Substitutions in a minibinder against a Marinobacter DUF6957 protein

The target was a DUF6957 family protein from Marinobacter, possibly a single domain of it, and the binder was a 79-residue minibinder with four helices.

Target sequence: MKMADTIIKDWFLVCLEYENNIVAQVLWGLVVKDNKGRWQPEDYVCTSKVIKHLADGVFLTKNSRYECSGKGRVVTLEAEAIFELRSGISPEEYLTLKGLKERGFQTD

Starting binder: MKRYIKRLLRRFFILAYLGGPGSKEERRELVKLYVKLMKKLSKMSRKEAKKILEEFFKEAFGPKSFEEIFEELLENQPV

Predicted starting complex, target first:
Amino acid sequence: MKMADTIIKDWFLVCLEYENNIVAQVLWGLVVKDNKGRWQPEDYVCTSKVIKHLADGVFLTKNSRYECSGKGRVVTLEAEAIFELRSGISPEEYLTLKGLKERGFQTD
Amino acid sequence: MKRYIKRLLRRFFILAYLGGPGSKEERRELVKLYVKLMKKLSKMSRKEAKKILEEFFKEAFGPKSFEEIFEELLENQPV
């Protein structure tokens, strides 16, 4: 069994929706340990596209294997949320502020 | 106000485009910036806010479509 590249906690599996289709999934979470030397514990990470669900809480991206510690959450967000997620806004924070954005961008 | 909002958007998208992880401290500051940005957008009409965001997107990403940028953020990252 391969060792994880990164272990994350307080994590989300984010389903990104564009034009009524799920077009990608990414992980968002807080680093517990990173074996590639990229992150310190408690840094956030927003991954590239998940390409495979290996097991419960175990996911593969093109470049890394993630093990997710604890209970996660599955959320669906518009694809445009990727900008906020990559900048460090959590999925929960995004949803909390969603009403303000929808007034400005996606509704008349 | 429009230029100020675009400046905040530009700062925010630079971080997203770099795709890097950030420290807890950096994240806290970005959350504050995001809240400020959302509050300013919520206080103008929907049409005005939409126009500013569309103009910003064209200025920041030029000929690239949203789909092209989206794929870059998802496929060509080291994470």
């Amino acid at each position: 069994m391969k060792m994880a590249d990164t272990i994350i906690k307080d994590w989300f599996l984010v389903c990104l929706e564009y034009e009524n289709n799920i077009v990608a999934q990414v992980l968002w979470g807080l680093v517990v340990k990173d074996n590639k030397g990229r992150w310190q514990p408690e840094d956030y990470v927003c991954t590239s596209k998940v390409i495979k669900h290996l097991a419960d809480g175990v996911f593969l991206t093109k470049n890394s294997r993630y093990e997710c510690s604890g209970k996660g959450r599955v959320v669906t967000l518009e694809a445009e949320a990727i900008f906020e997620l990559r900048s460090g806004i959590s999925p929960e924070e995004y949803l909390t502020l969603k009403g303000l954005k929808e007034r400005g961008f996606q509704t008349d | 106000m429009k230029r100020y909002i675009k400046r905040l958007l530009r700062r925010f998208f630079i971080l997203a485009y770099l795709g890097g992880p950030g420290s807890k401290e950096e994240r806290r500051e970005l959350v504050k910036l995001y809240v400020k940005l959302m509050k300013k957008l919520s206080k103008m009409s929907r049409k005005e806010a939409k126009k500013i965001l569309e103009e910003f997107f064209k200025e920041a990403f030029g000929p690239k479509s949203f789909e092209e940028i989206f794929e870059e953020l998802l496929e060509n990252q080291p994470v």

The site centred on the target helix bearing A79, I82, F83, R86 and S87. Around it lay strand residues such as L16, Y18, V23 and Y44, a second helical surface at E93, L97 and K101, and loops containing W39 and T47 to K49. All structures and effects on binding described here came from prediction, and are presumably reasonable estimates but not measurements.

1. The first mutant carried G19→H, at a binder loop glycine that only grazed target R86. Predicted affinity fell, and the starting design was retained. No reliable pose emerged; the loop may have needed glycine's flexibility or lacked room for a ring.

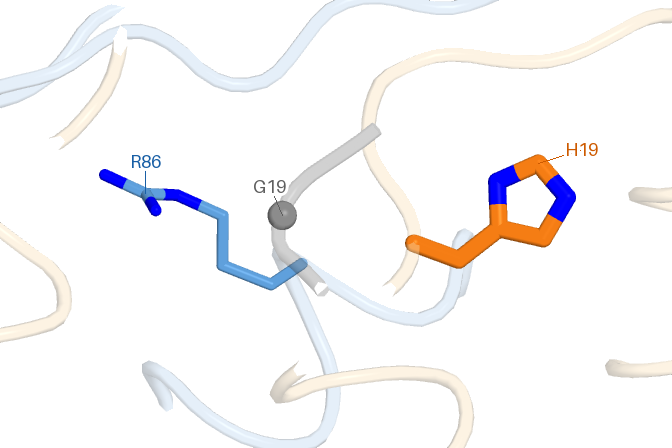
G19→H overlaid on the earlier pose near target R86, with the old side chain gray, the new one orange and target residues blue. In every panel, a dashed line is a polar contact in that particular model; some don't hold up in repeat predictions, and the text doesn't count them.

2. A49→H replaced an alanine in binder helix 3 that had no consistent target contact. Predicted affinity was essentially unchanged, so the substitution was not kept. The histidine only brushed target K101, and new packing by other binder residues on target S87 and F105 brought no evident benefit.

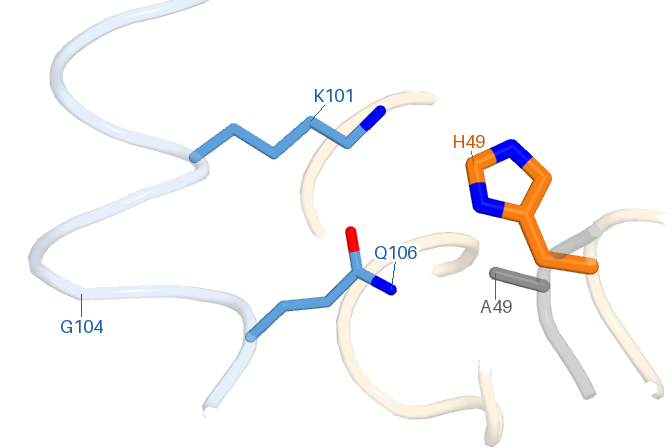
A49→H with target K101, G104 and Q106.

3. This mutant combined M38→I, L74→V and Q77→N. Binder M38, in helix 2, had rested on target K101; L74, in helix 4, had packed on I82 and shared a backbone hydrogen bond with K49; and Q77, in the tail, had contacted N63 and R86. The modelled interface improved, making this the best design so far. Binder I38 additionally reached target L100, V74 preserved the leucine's contacts, and N77 lay against S48 and hydrogen-bonded to R86. Added packing and polar pairing may both have helped, although no substitution was tested alone.

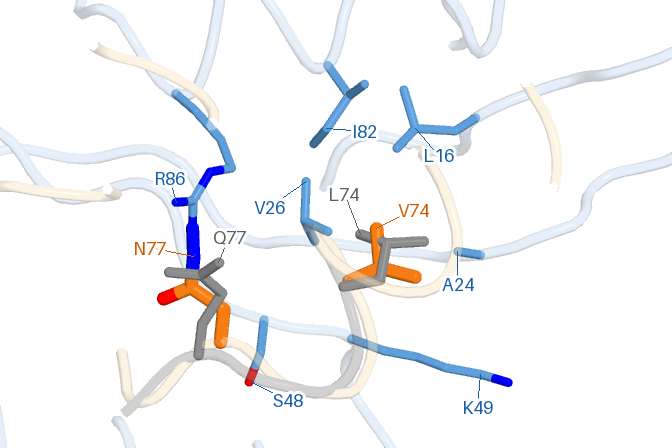
L74→V and Q77→N with target residues including S48, K49, I82 and R86.

4. Y34→T and F70→W altered two binder aromatics. Y34, in helix 2, had hydrogen-bonded to target E84 and packed on I89 and L97, while F70, in helix 4, had sat among target L16, V23, A24, A79 and I82. The mutant was predicted to bind far more weakly and was discarded. It could not be placed with confidence. Threonine was probably too short to replace tyrosine, and tryptophan may have fitted the hydrophobic pocket poorly; either could have been responsible.

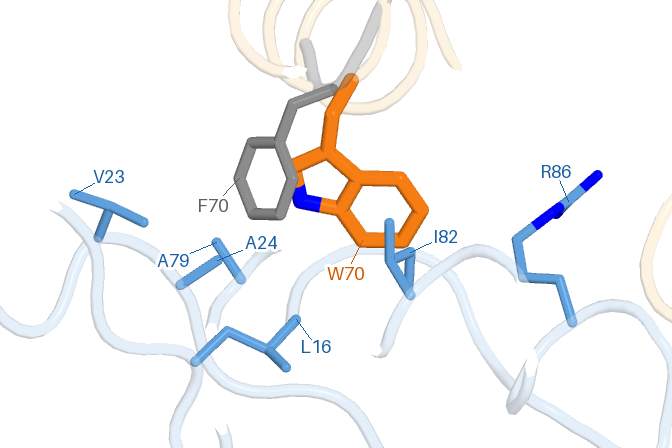
F70→W overlaid on the earlier pose among target L16, V23, A24, A79, I82 and R86.

5. A16→R and V31→T came next. Binder A16, in helix 1, had packed on target F83 and bonded to R86 through its backbone, and V31, in helix 2, had touched target I89. The modelled interface deteriorated, and neither substitution was kept. Binder R16 hydrogen-bonded to target Y44 and lay on S87 but gave up the alanine's contacts, while T31 still met I89. Binder packing on target L97 and F105 also lapsed, suggesting that the long arginine or the more polar threonine disturbed the fit.

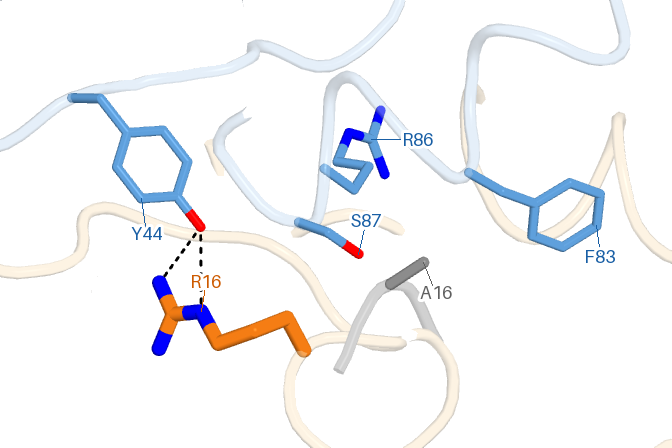
A16→R with target Y44, F83, R86 and S87.

6. A49→R was made alone, at the binder alanine that by now packed on target F105. The mutant was expected to be a stronger binder and became the best design so far. Arginine kept that packing and added a salt bridge with target D108, while binder L30 gained contact with target G88 and I89. Its length and positive charge plausibly supplied what the shorter, mostly neutral histidine had not, though that was tested in an earlier background.

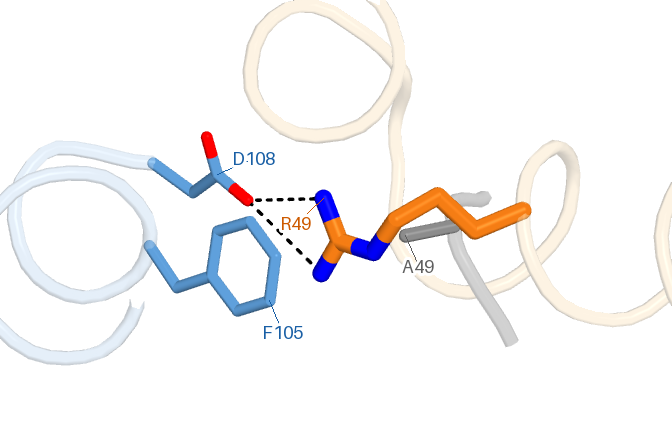
A49→R with target F105 and D108.

7. S23→T, F66→L and V79→A were introduced together. The binder loop residues S23 and V79 had only skimmed target D43 and W39, respectively, whereas F66, in helix 4, had packed on target Y18, A79, E80 and F83. Predicted affinity fell sharply, and the mutant was set aside. No dependable pose was found. Loss of the well-packed ring at binder position 66 seemed the likeliest cause, but was not isolated.

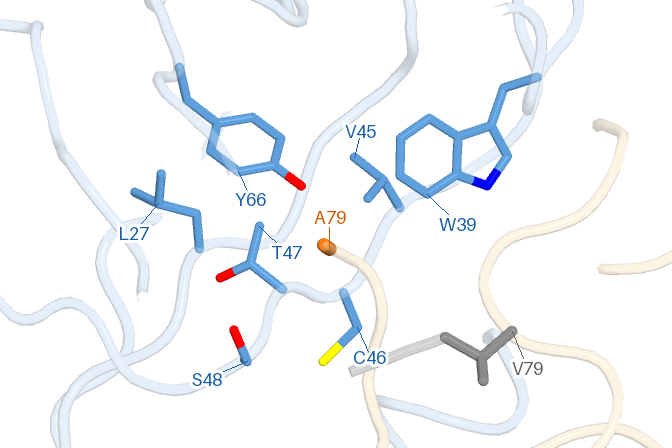
V79→A overlaid on the earlier pose near target residues including W39, V45, T47 and Y66.

8. L15→F changed a binder helix 1 residue resting on target S87, and K51→E reversed a charge in helix 3 that had no stable target contact. This mutant was expected to be a much weaker binder and was dropped. Binder F15 still packed on target S87 and E51 remained unengaged, with a few contacts gained or lost elsewhere. These changes did not explain so large a decline.

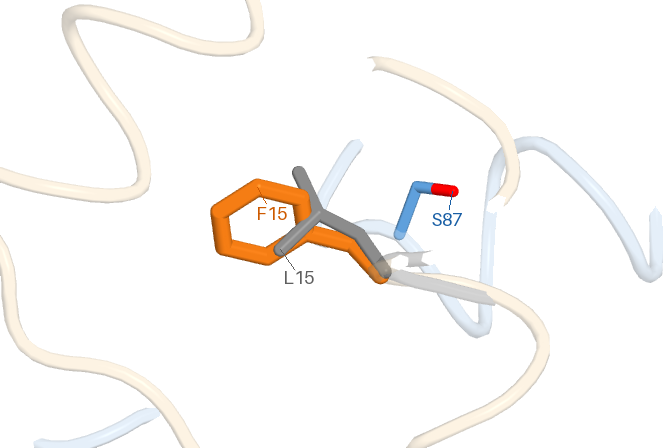
L15→F with target S87.

9. This mutant carried K24→A, F66→Y, F70→M and V79→I. Binder K24 and V79 had been at the fringe of target E42 and W39, respectively, while F66 and F70 had covered the patch around target A79. The modelled interface deteriorated severely, and nothing was carried forward. The pose became uncertain. Adding a hydroxyl to one packed ring and replacing the other with a flexible chain may have spoiled the hydrophobic fit.

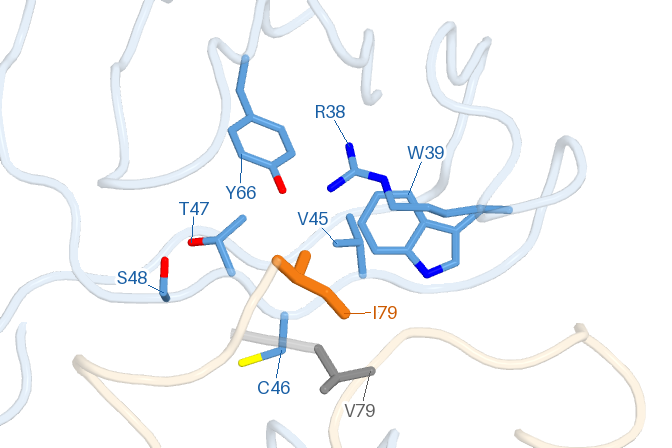
V79→I overlaid on the earlier pose near target residues including R38, W39, T47 and Y66.

10. F66→V was combined with N77→L and P78→L. Binder F66 had occupied its patch beside target Y18 and F83, while the tail residues N77 and P78 had lightly touched target R86 and N63, respectively. The mutant was predicted to bind much more weakly and was rejected. The binder shifted, none of the new residues held a target contact, and helix 1 lost contacts with target S87. This was consistent with binder F66 anchoring the pose, although the tail substitutions could have contributed.

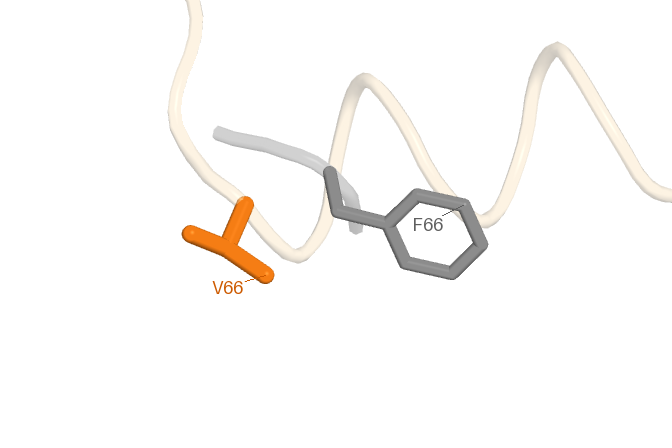
F66→V with the earlier binder overlaid on the new pose and no target residue near enough to be drawn.

11. L15→Q, L18→I, I69→V and N77→M were made together. Binder L15 had packed on target S87 and I69 on F83, while L18 and N77 had grazed R86. Predicted affinity fell, leaving the best design so far unchanged. Binder Q15 and V69 kept their partners, I18 made no lasting contact, and M77 bonded through its backbone to target N63. The backbones of binder A16 and Y17 lost their hydrogen bonds to target R86, which may account for the decline.

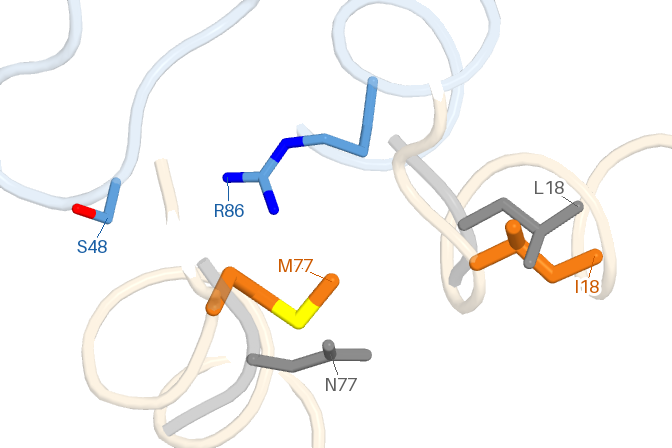
N77→M and L18→I with target S48 and R86.

12. F13→L, in binder helix 1, and R46→K, in helix 3, replaced residues that had no persistent target contact at this stage. Predicted affinity rose, and the mutant became the best design so far. Binder L13 packed on target F83, while K46 stayed unengaged. Elsewhere, binder I38 gained target L97 and N77 hydrogen-bonded to the backbone of target T47. Leucine may have fitted beside F83 more easily than a second ring, though the two substitutions were not separated.

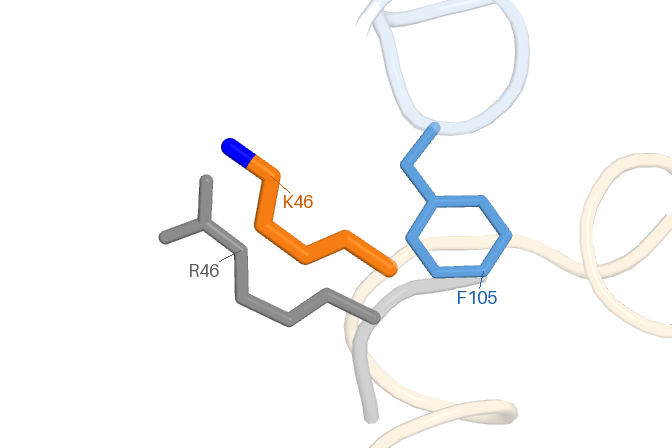
R46→K with target F105.

13. This mutant combined G20→S, L30→A, E67→M and V79→A. Binder G20, in a loop, had made a backbone hydrogen bond to target Y44, and L30 had packed on target S87, G88 and I89. Binder E67 had lain on target Y18, close to the like-charged E19, and V79 had contacted target W39, T47, T61 and Y66. The mutant was predicted to bind more tightly and became the best design so far. Binder S20 packed along target Y44 to C46 and hydrogen-bonded to the backbones of C46 and R86, while M67 covered target Y18 and V23. Both alanines packed less extensively, although binder A79 kept its backbone bonds to target T61 and Y66. The serine's bonds and the removal of charge repulsion were plausible, unseparated causes.

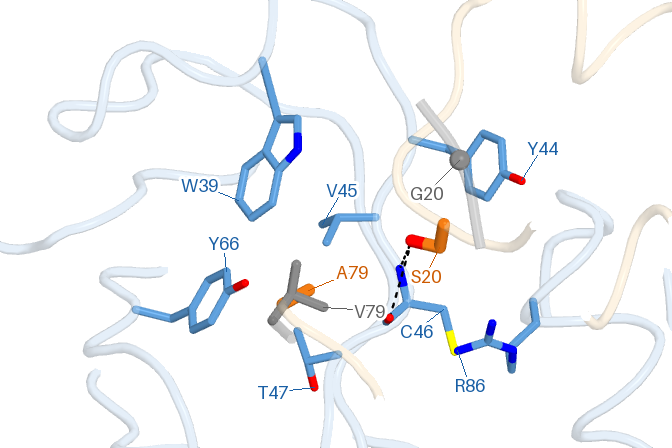
V79→A and G20→S with target residues including W39, Y44, C46, Y66 and R86.

14. S42→G removed a side chain in binder helix 2 that had marginal contact with target K101 and F105. The modelled interface was about as good as before, and the serine was retained. Glycine still grazed F105, suggesting that the serine side chain contributed little.

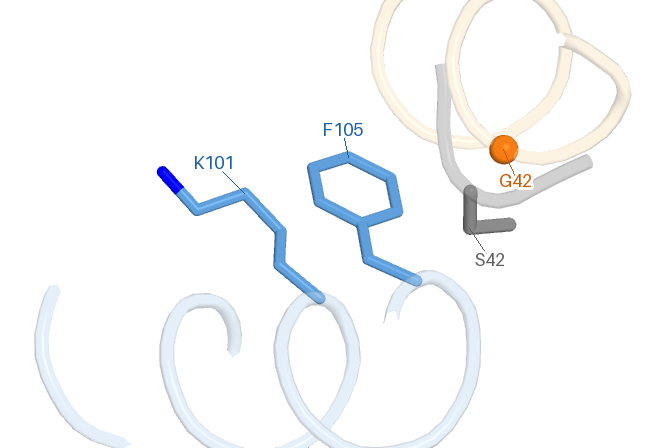
S42→G with target K101 and F105.

15. A16→W, P21→V, S42→Y and F70→L were introduced together. Binder A16 had contacted target F83, R86 and S87, P21 had packed on W39 and V45, S42 had brushed K101 and F105, and F70 had filled its hydrophobic pocket. Predicted affinity fell steeply, and the mutant was discarded. Binder W16 and V21 kept their partners and Y42 packed on target K101 and F105, but L70 retained only target I82. An underfilled pocket was a likely cause, though binder L13 and S20 also lost contacts, perhaps through crowding by tryptophan.

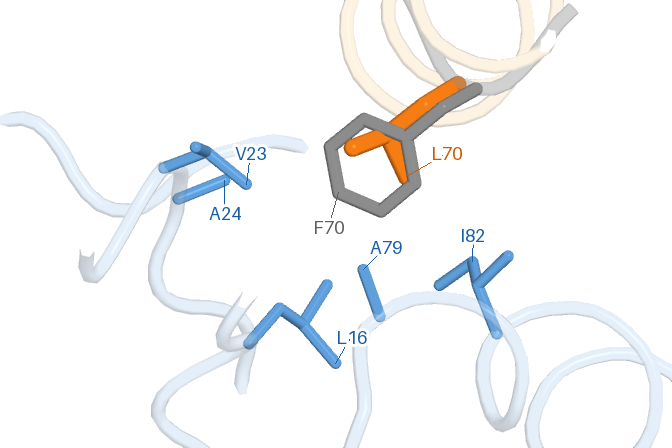
F70→L with target L16, V23, A24, A79 and I82.

16. L13→F, L15→M, F70→Y and A79→Y were combined. Binder L13 had packed on target F83, L15 had skimmed R86 and S87, F70 had occupied the pocket, and the terminal A79 had rested on W39. The mutant was expected to be a far weaker binder and was not kept. Binder F13 and M15 made the same contacts as before and Y79 added target R38, but Y70 lost target A24. Neighbouring binder residues also lost packing on target V23 and F83. A hydroxyl may have suited the nonpolar pocket poorly, although this was not isolated.

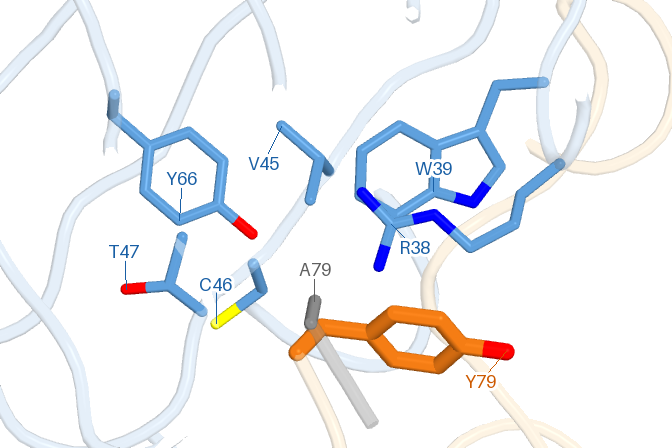
A79→Y with target residues including R38, W39, T47 and Y66.

The best design overall was mutant 13, which accumulated the substitutions of mutants 3, 6, 12 and 13. It had a confidently modelled interface and was predicted to bind far more tightly than the starting design.

Final binder: MKRYIKRLLRRFLILAYLGSPGSKEERREAVKLYVKLIKKLSKMSKKERKKILEEFFKEAFGPKSFMEIFEELVENNPA

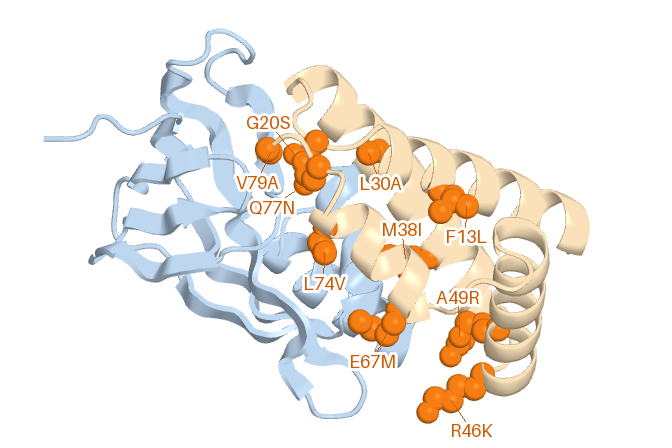
The final complex, with the target pale blue, the binder pale orange and side chains that differ from the start as orange spheres.

The predictions favored a hydrophobic centre, with binder F66 against target Y18 and F83, and binder F70 in the pocket formed by target L16, V23, A24, A79 and I82. Every mutant altering either phenylalanine had a much lower predicted affinity, although each carried other substitutions too. Binder L13, A16, F61, I69 and L73 also packed on target F83, while Y34, V35 and I38 covered target L97.

Around this centre, the predictions favored small residues at binder positions 16, 19 and 20, near target R86 and Y44, with serine at 20 able to bond to target backbone. They also favored asparagine at 77 and uncharged methionine at 67, near target E19, though both arrived with other changes. Arginine at binder position 49 was the only substitution predicted to help on its own, although its salt bridge with target D108 was not evident in the final model. The changes to avoid, on these predictions, were replacing either central phenylalanine and adding bulk at binder positions 16 or 19.